# Substitutions in a nanobody against an anti-sigma factor antagonist

## The starting design and how it sits

The target is an anti-sigma factor antagonist from a Spirochaetota bacterium, possibly one domain of a longer protein. The binder is a nanobody of 122 residues, numbered sequentially along the chain rather than by an antibody scheme.

Target sequence: MIYSFEKTQQGYLLKIEGDLDLYSSYNVKEDVKNAYVSNPDNVIIDLSGLNYIDSAGIAFLIDIKKSVSQHGKTCVVQNIPADILRMFRSIRVDTILQIK

Starting nanobody sequence: QVQLVESGGGLVQPGGSLRLSCAASGFTISTAFMGWYRQAPGKQRELVARFLGDKILEYADSVKGRFTISGDNAKNTVYLQMNSLKPEDTAVYYCNAIILRPGRPGEVDDYWGQGTQVTVSS

None of the nanobodies described here was made or tested; every structure and every effect on binding is a computed prediction.

In the starting model, all three CDRs met a largely hydrophobic surface on the target. In CDR1, the backbone of Thr31 hydrogen-bonded to target Ser55, and Phe33 packed against target Ile58, Ile91 and Val93. In CDR2, the Arg50 side chain hydrogen-bonded to the backbone of target Ile91 and Arg92, Leu52 lay on target Ala59, Lys55 covered Ala59 while forming a salt bridge with Asp63, and Leu57 met Ile96. In CDR3, Ile98 packed on target Ile91, Leu100 on Asp54 and Met87, and Val108 on Met87 and Ile91. This was the first baseline.

## Lys55His

The first variant replaced Lys55, in CDR2, with histidine. Its predicted binding was essentially unchanged, and the baseline stayed as it was. Lys55 had packed on target Ala59 and Asp63 and paired its charge with Asp63. His55 kept a polar link to Asp63, now a hydrogen bond, and rested on Ala59 and Ile62. Elsewhere, Arg50 lost its hydrogen bond to the backbone of Arg92. The retained polar link and the new contact with Ile62 may have offset the loss of the salt bridge.

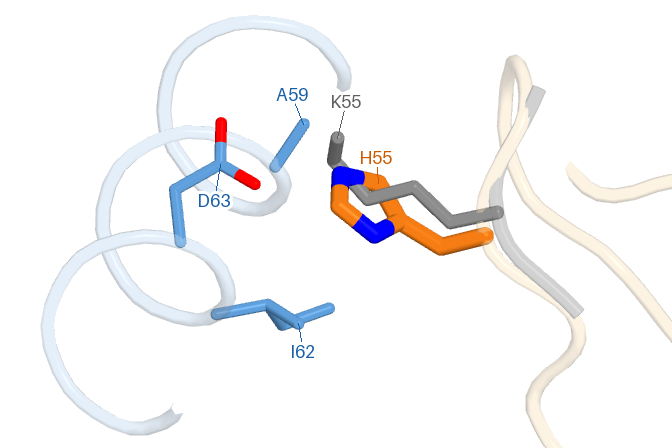
Close-up of Lys55His with target residues Ala59, Ile62 and Asp63; the old side chain is gray, the new one orange and the target's residues blue. The close-ups each come from a single predicted structure, whose polar contacts are dashed; the discussion ignores those that don't recur across predictions.

## Leu52Ile

This substitution exchanged one aliphatic residue for another of equal size at the center of CDR2. The variant was inferior by the score, and Leu52 was retained. Leu52 had packed on target Ala59; Ile52 touched Ile58, Ala59 and Ile62, and the neighboring Ile56 also moved onto Ala59 and Ile62. In exchange, the Thr31 backbone lost its hydrogen bond to Ser55, and Lys55 lost its packing on Ala59 and Asp63. Isoleucine branches closer to the backbone than leucine does, and that difference in shape may have disturbed the neighbors.

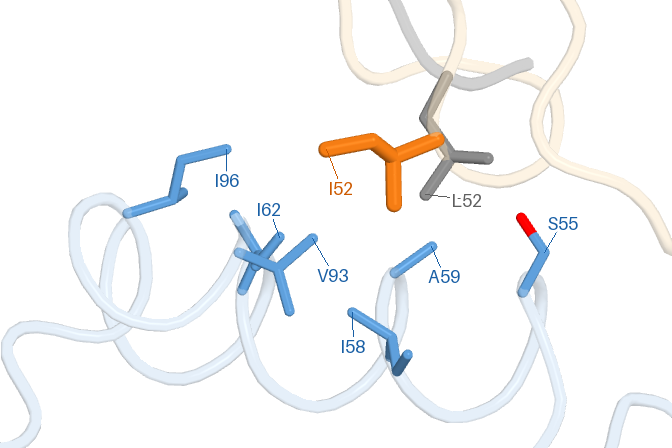
Close-up of Leu52Ile with the surrounding target residues, including Ser55, Ile58, Ala59 and Ile62.

## Leu100Glu

Here a hydrophobic CDR3 residue became an acid. The variant was a far poorer predicted binder, so the baseline did not change. Leu100 had packed on target Asp54 and Met87. With Glu100, the model gave no placement that could be trusted, so no replacement contacts can be described. A likely reason is charge: glutamate would put a negative group near the acidic Asp54 and beside the hydrophobic Met87.

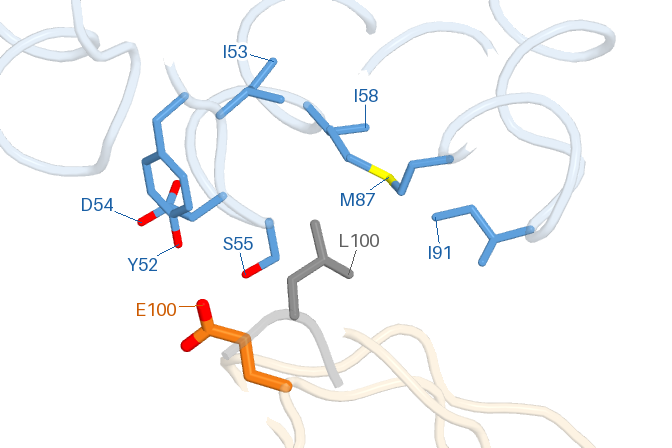
Close-up of Leu100Glu, with the variant laid onto the earlier design's pose, near target residues Asp54, Ile58, Met87 and Ile91.

## Gly106Met

This substitution gave a CDR3 glycine a long, flexible hydrophobic side chain. The modelled interaction got stronger, and Met106 was carried forward into the new baseline. Gly106 had only grazed target Asp83 and Met87. Met106 packed on Tyr52 and Ile84, adding hydrophobic contact where the glycine had no side chain to offer. That added contact is the probable source of the gain.

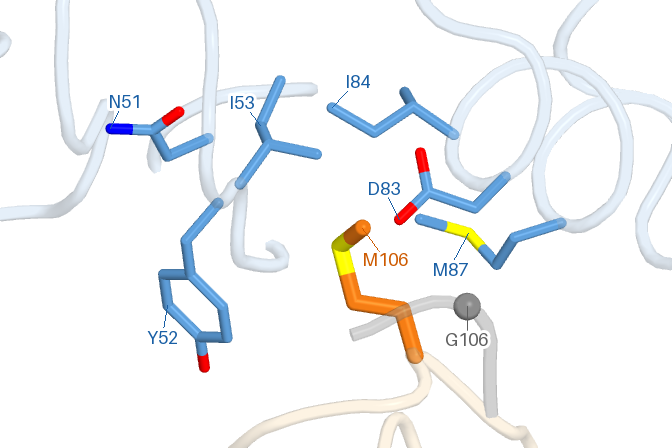
Close-up of Gly106Met with target residues including Tyr52, Asp83, Ile84 and Met87.

## Arg104Lys

Next, one basic residue replaced another in CDR3, close to Met106. The variant was superior by the score, and Lys104 joined Met106 in the baseline. Arg104 had hydrogen-bonded to the backbone of target Asn51 and formed a salt bridge with Asp83. Lys104 kept the bond to the Asn51 backbone and added one to the Asn51 side chain, but the salt bridge was gone. The smaller basic group may suit the polar surroundings of Asn51 better, though the contacts alone do not show why this trade should be favorable.

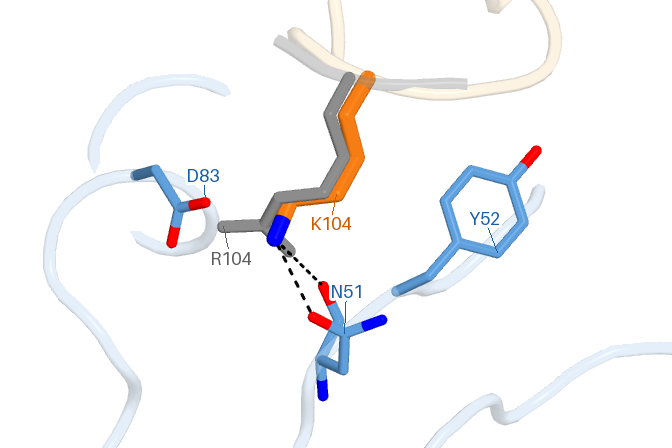
Close-up of Arg104Lys with target residues Asn51, Tyr52 and Asp83.

## Leu57Phe

This variant put an aromatic ring at the end of CDR2. Predicted binding was far weaker, and Leu57 stayed. In the baseline, Leu57 packed on target Ile62 and Ile96; Phe57 held no steady contact with the target at all. Lys55 also lost its packing on Ala59, and Met106 its packing on Asp83. Phenylalanine is as hydrophobic as the site would seem to ask, so its bulk and rigidity are the likelier problem.

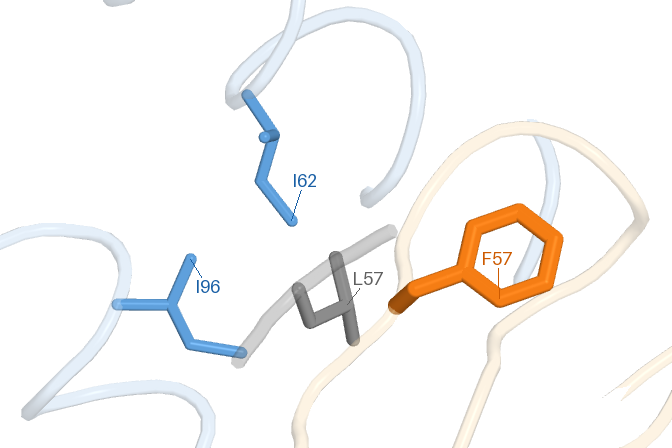
Close-up of Leu57Phe with target residues Ile62 and Ile96.

## Arg50His

The long, charged Arg50 of CDR2 was replaced by the shorter histidine. The substitution was predicted to weaken binding greatly, and the baseline kept its arginine. Arg50 had hydrogen-bonded to the backbone of target Ile91, even though it sat near the like-charged Arg92. His50 made only marginal contact with Ile91, Arg92 and Ile96. Leu47 gained packing on Arg92, while Met106 again lost Asp83. The shorter side chain probably could not replace the lost hydrogen bond, and easing the crowding of positive charge did not compensate.

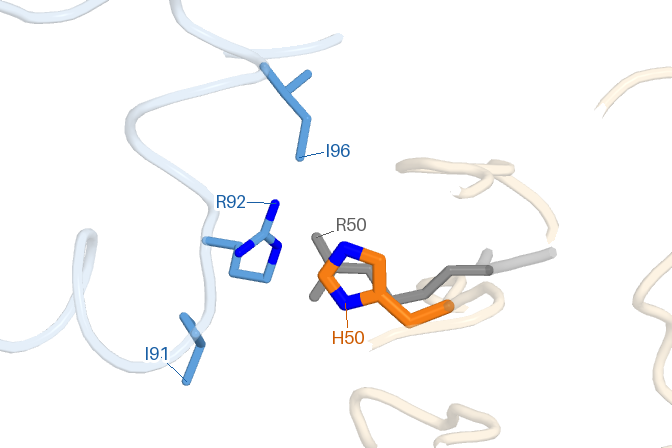
Close-up of Arg50His with target residues Ile91, Arg92 and Ile96.

## Leu52Arg

Position 52 was then given a long, positively charged side chain. This was a far poorer predicted binder than the baseline, which was left unchanged. Leu52 had been packing on target Ala59; the arginine variant yielded no reliable pose, so its own contacts cannot be read. The simplest inference is that a charged group is poorly accommodated among Ile58, Ala59 and Ile62, which offer it no partner.

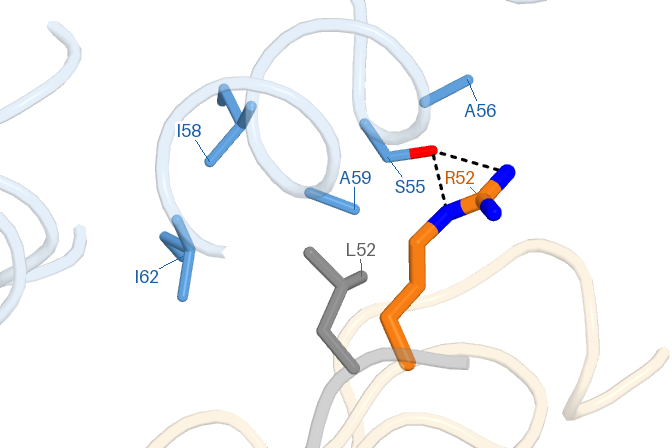
Close-up of Leu52Arg with target residues including Ser55, Ile58, Ala59 and Ile62.

## Lys55Leu

This variant returned to position 55, now exchanging lysine for an uncharged aliphatic residue. It was a better predicted binder, and Leu55 was carried forward alongside Met106 and Lys104. Lys55 had packed on target Ala59 and Asp63 and formed a salt bridge with Asp63. Leu55 gave up that charge pairing but packed on Ala59, Ile62 and Asp63. Hydrophobic contact with Ala59 and Ile62 appears to have outweighed the salt bridge. The earlier histidine also reached Ile62, but it remained polar and brought no clear gain.

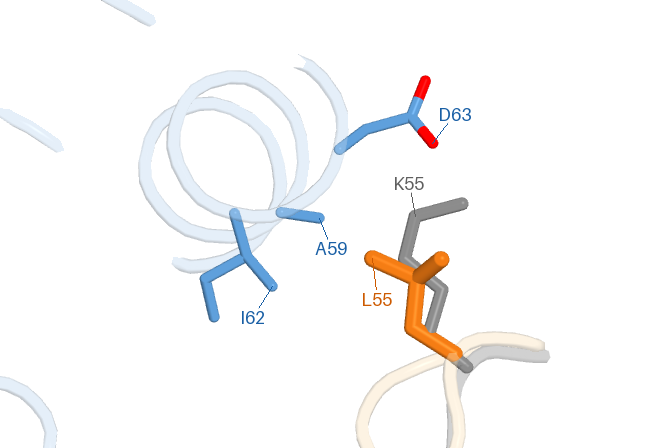
Close-up of Lys55Leu with target residues Ala59, Ile62 and Asp63.

## Leu52Pro

With Leu55 in place, Leu52 was replaced by proline. Predicted binding was far weaker, and leucine was retained. In this baseline Leu52 packed on both Ile58 and Ala59 of the target. The proline variant had no dependable pose from which to read new contacts. Proline restricts the backbone and has a shorter, closed side chain, so it may have altered the loop as well as removing the leucine's packing.

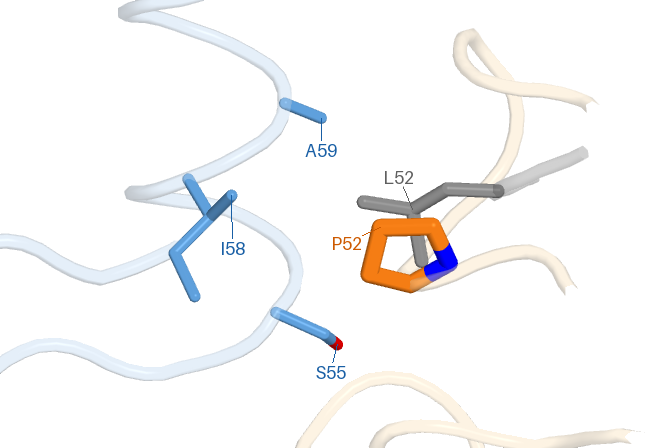
Close-up of Leu52Pro with target residues Ser55, Ile58 and Ala59.

## Glu58Pro

This substitution removed an acidic side chain just after Leu57. The variant was inferior by a wide margin, and Glu58 remained in the baseline. Glu58 had formed a salt bridge with target Arg92. Proline carries no charge and cannot form that pairing, which is a plausible part of the loss. Because the variant could not be placed with confidence, any additional effect on the loop remains uncertain.

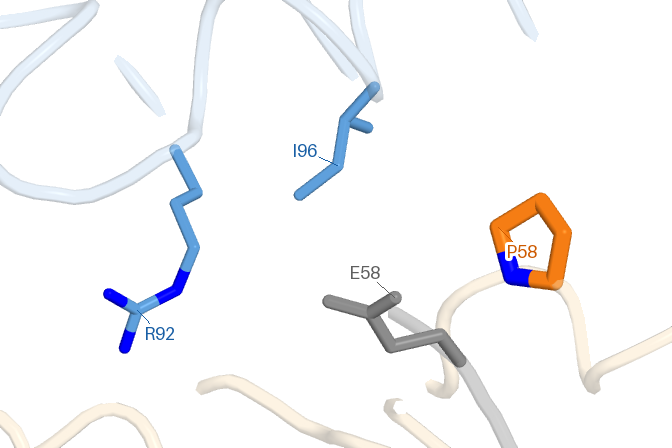
Close-up of Glu58Pro with target residues Arg92 and Ile96.

## Met106Leu

Met106 was exchanged for leucine, also hydrophobic but branched. The modelled interaction was about as strong as before, and the baseline kept methionine. Met106 had packed on target Tyr52, Asp83 and Ile84; Leu106 held all of these and added Met87. Nearby, Lys104 gained packing on Asn51 and a salt bridge with Asp83. These additional contacts brought no clear predicted benefit, and the model does not explain why. Both side chains evidently satisfy this hydrophobic patch.

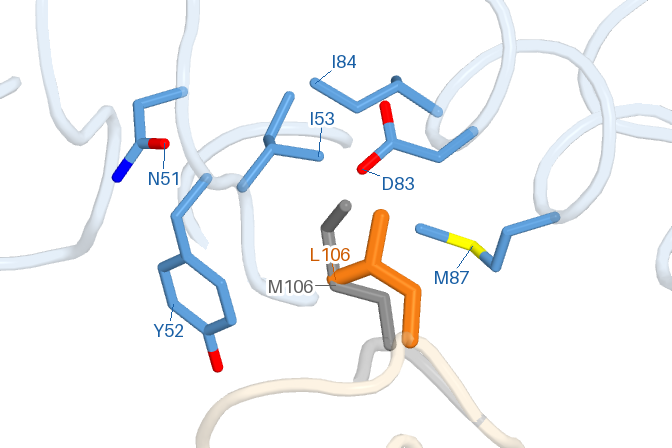
Close-up of Met106Leu with target residues including Tyr52, Asp83, Ile84 and Met87.

## Ile98Val

This variant trimmed a CDR3 side chain by one carbon. Predicted binding held level, and isoleucine stayed in the baseline. Ile98 packed on target Ile91, and so did Val98. The two residues are alike in shape and hydrophobicity, which probably accounts for the small effect.

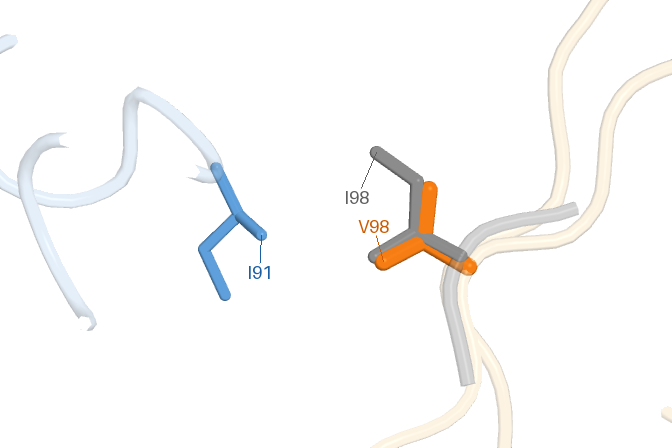
Close-up of Ile98Val with target residue Ile91.

## Thr31Ser

In CDR1, Thr31 lost a methyl group on becoming serine. The score could not separate the variant from the baseline, which was not altered. The hydrogen bond to target Ser55 came from the backbone of residue 31 in both models. Since the side chain was not the part making this contact, its trimming would be expected to matter little.

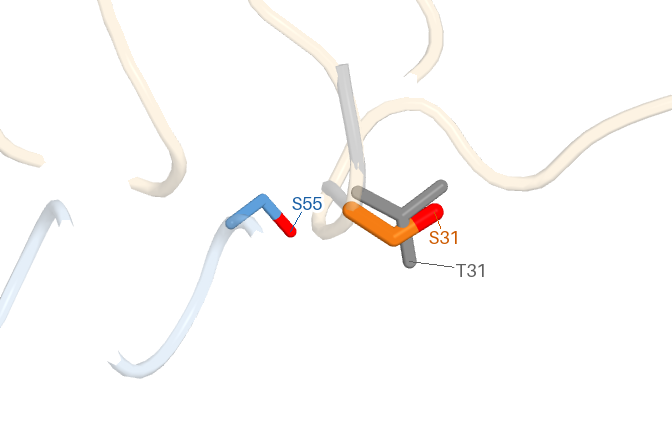
Close-up of Thr31Ser with target residue Ser55.

## Leu52Phe

Position 52 next received a large aromatic side chain. The variant was a far poorer predicted binder, and Leu52 stayed. Where leucine had packed on target Ile58 and Ala59, Phe52 packed on Ser55, Ala56 and Ala59. Phe33 shifted onto Ser55 and lost Ile91 and Val93, while the Thr31 backbone lost its bond to Ser55. Arg50 gained a hydrogen bond to the Arg92 backbone, and Glu58 gained packing on Ile96, but neither rescued the prediction. The larger ring probably displaced the neighboring CDR1 contacts.

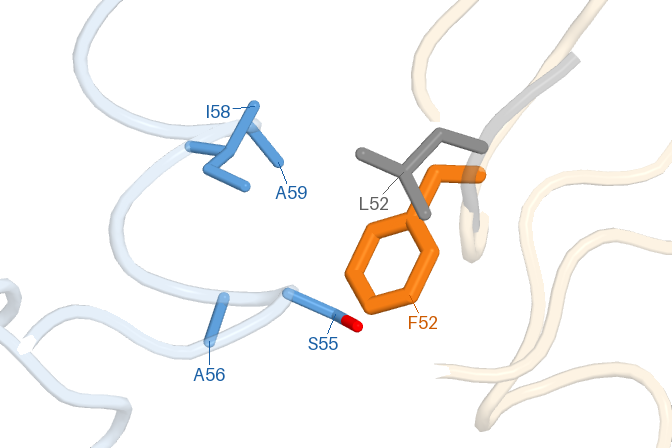
Close-up of Leu52Phe with target residues Ser55, Ala56, Ile58 and Ala59.

## Leu57Phe with Leu55 present

The phenylalanine substitution at position 57 was modelled again, this time in the baseline containing Leu55. It was again predicted to weaken binding severely, and Leu57 was kept. Leucine's packing on target Ile62 and Ile96 disappeared, with no steady contact from Phe57 to replace it, and Met106 lost Asp83. Removing the charge at position 55 had not made room for the ring, consistent with a limit on size or shape.

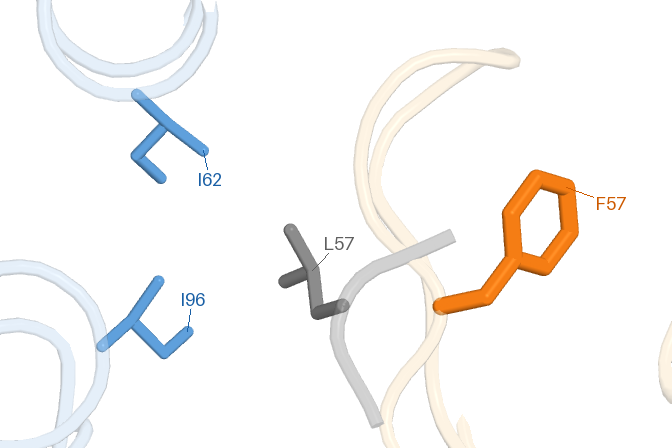
Close-up of Leu57Phe in the Leu55 background, with target residues Ile62 and Ile96.

## Leu57Glu

Here the same leucine became a charged residue. Predicted binding was far weaker, so the baseline was unchanged. Glu57 made no steady contact in place of Leu57's packing on target Ile62 and Ile96. Leu52 also lost Ile58 and Ala59, and the Thr31 backbone lost Ser55; a new hydrogen bond from Arg50 to the Arg92 backbone did not make up for this. A negative charge is a poor match for two isoleucines, which may explain why the loop came away.

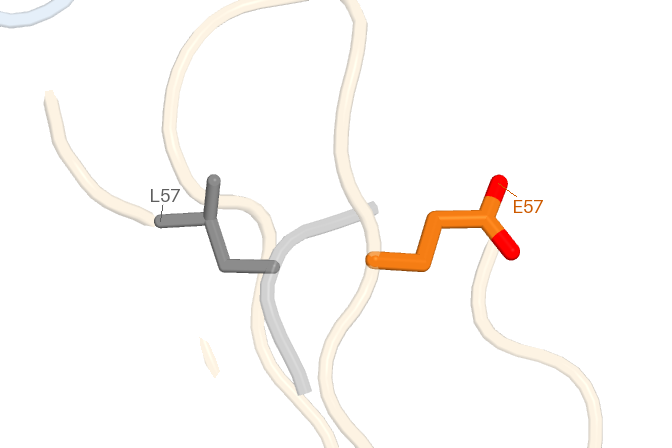
Close-up of Leu57Glu, with the old binder laid onto the new pose; no target residue is close enough to be drawn.

## The final design

The best design carried Lys55Leu, Arg104Lys and Gly106Met, and was far superior to the starting nanobody by the score.

Final nanobody sequence: QVQLVESGGGLVQPGGSLRLSCAASGFTISTAFMGWYRQAPGKQRELVARFLGDLILEYADSVKGRFTISGDNAKNTVYLQMNSLKPEDTAVYYCNAIILRPGKPMEVDDYWGQGTQVTVSS

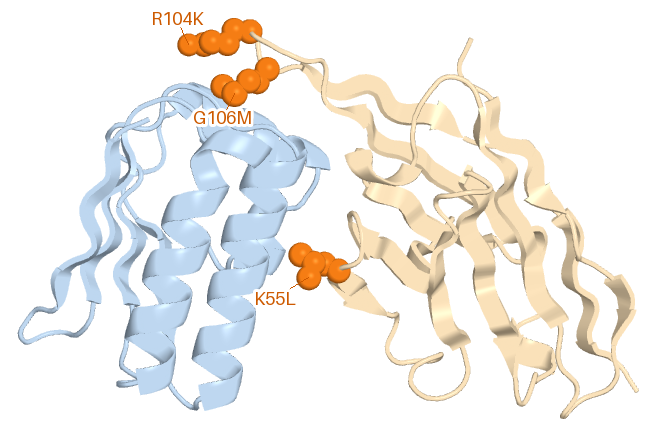
The whole final complex, with the target pale blue, the binder pale orange, and the side chains that differ from the start shown as orange spheres.

## What this target wants from a binder

The predictions favor a hydrophobic CDR2 fitted closely to the target's Ile58, Ala59, Ile62 and Ile96. Position 52 calls for leucine: isoleucine was worse, and arginine, proline and phenylalanine were much worse. Position 57 also favors leucine over either phenylalanine or glutamate. At position 55, leucine outperformed lysine, while histidine merely matched it.

Around this core, the predictions favor keeping Arg50 for its hydrogen bond to the Ile91 backbone and Glu58 for its salt bridge with Arg92, although only one replacement was tried at each. In CDR3, position 100 favors leucine over an acid near Asp54, position 98 accepts isoleucine or valine against Ile91, and position 106 wants a flexible or branched hydrophobic side chain, methionine or leucine, over Tyr52 and Ile84. Lysine was preferred to arginine at position 104, beside Asn51, for reasons the contacts leave partly open. In CDR1, threonine and serine served equally at position 31, where the backbone makes the bond.

What the predictions advise against is charge, proline or an aromatic ring at position 52, and charge or an aromatic ring at position 57. More contacts alone are not a reliable guide: Leu52Ile gained several and still ranked worse.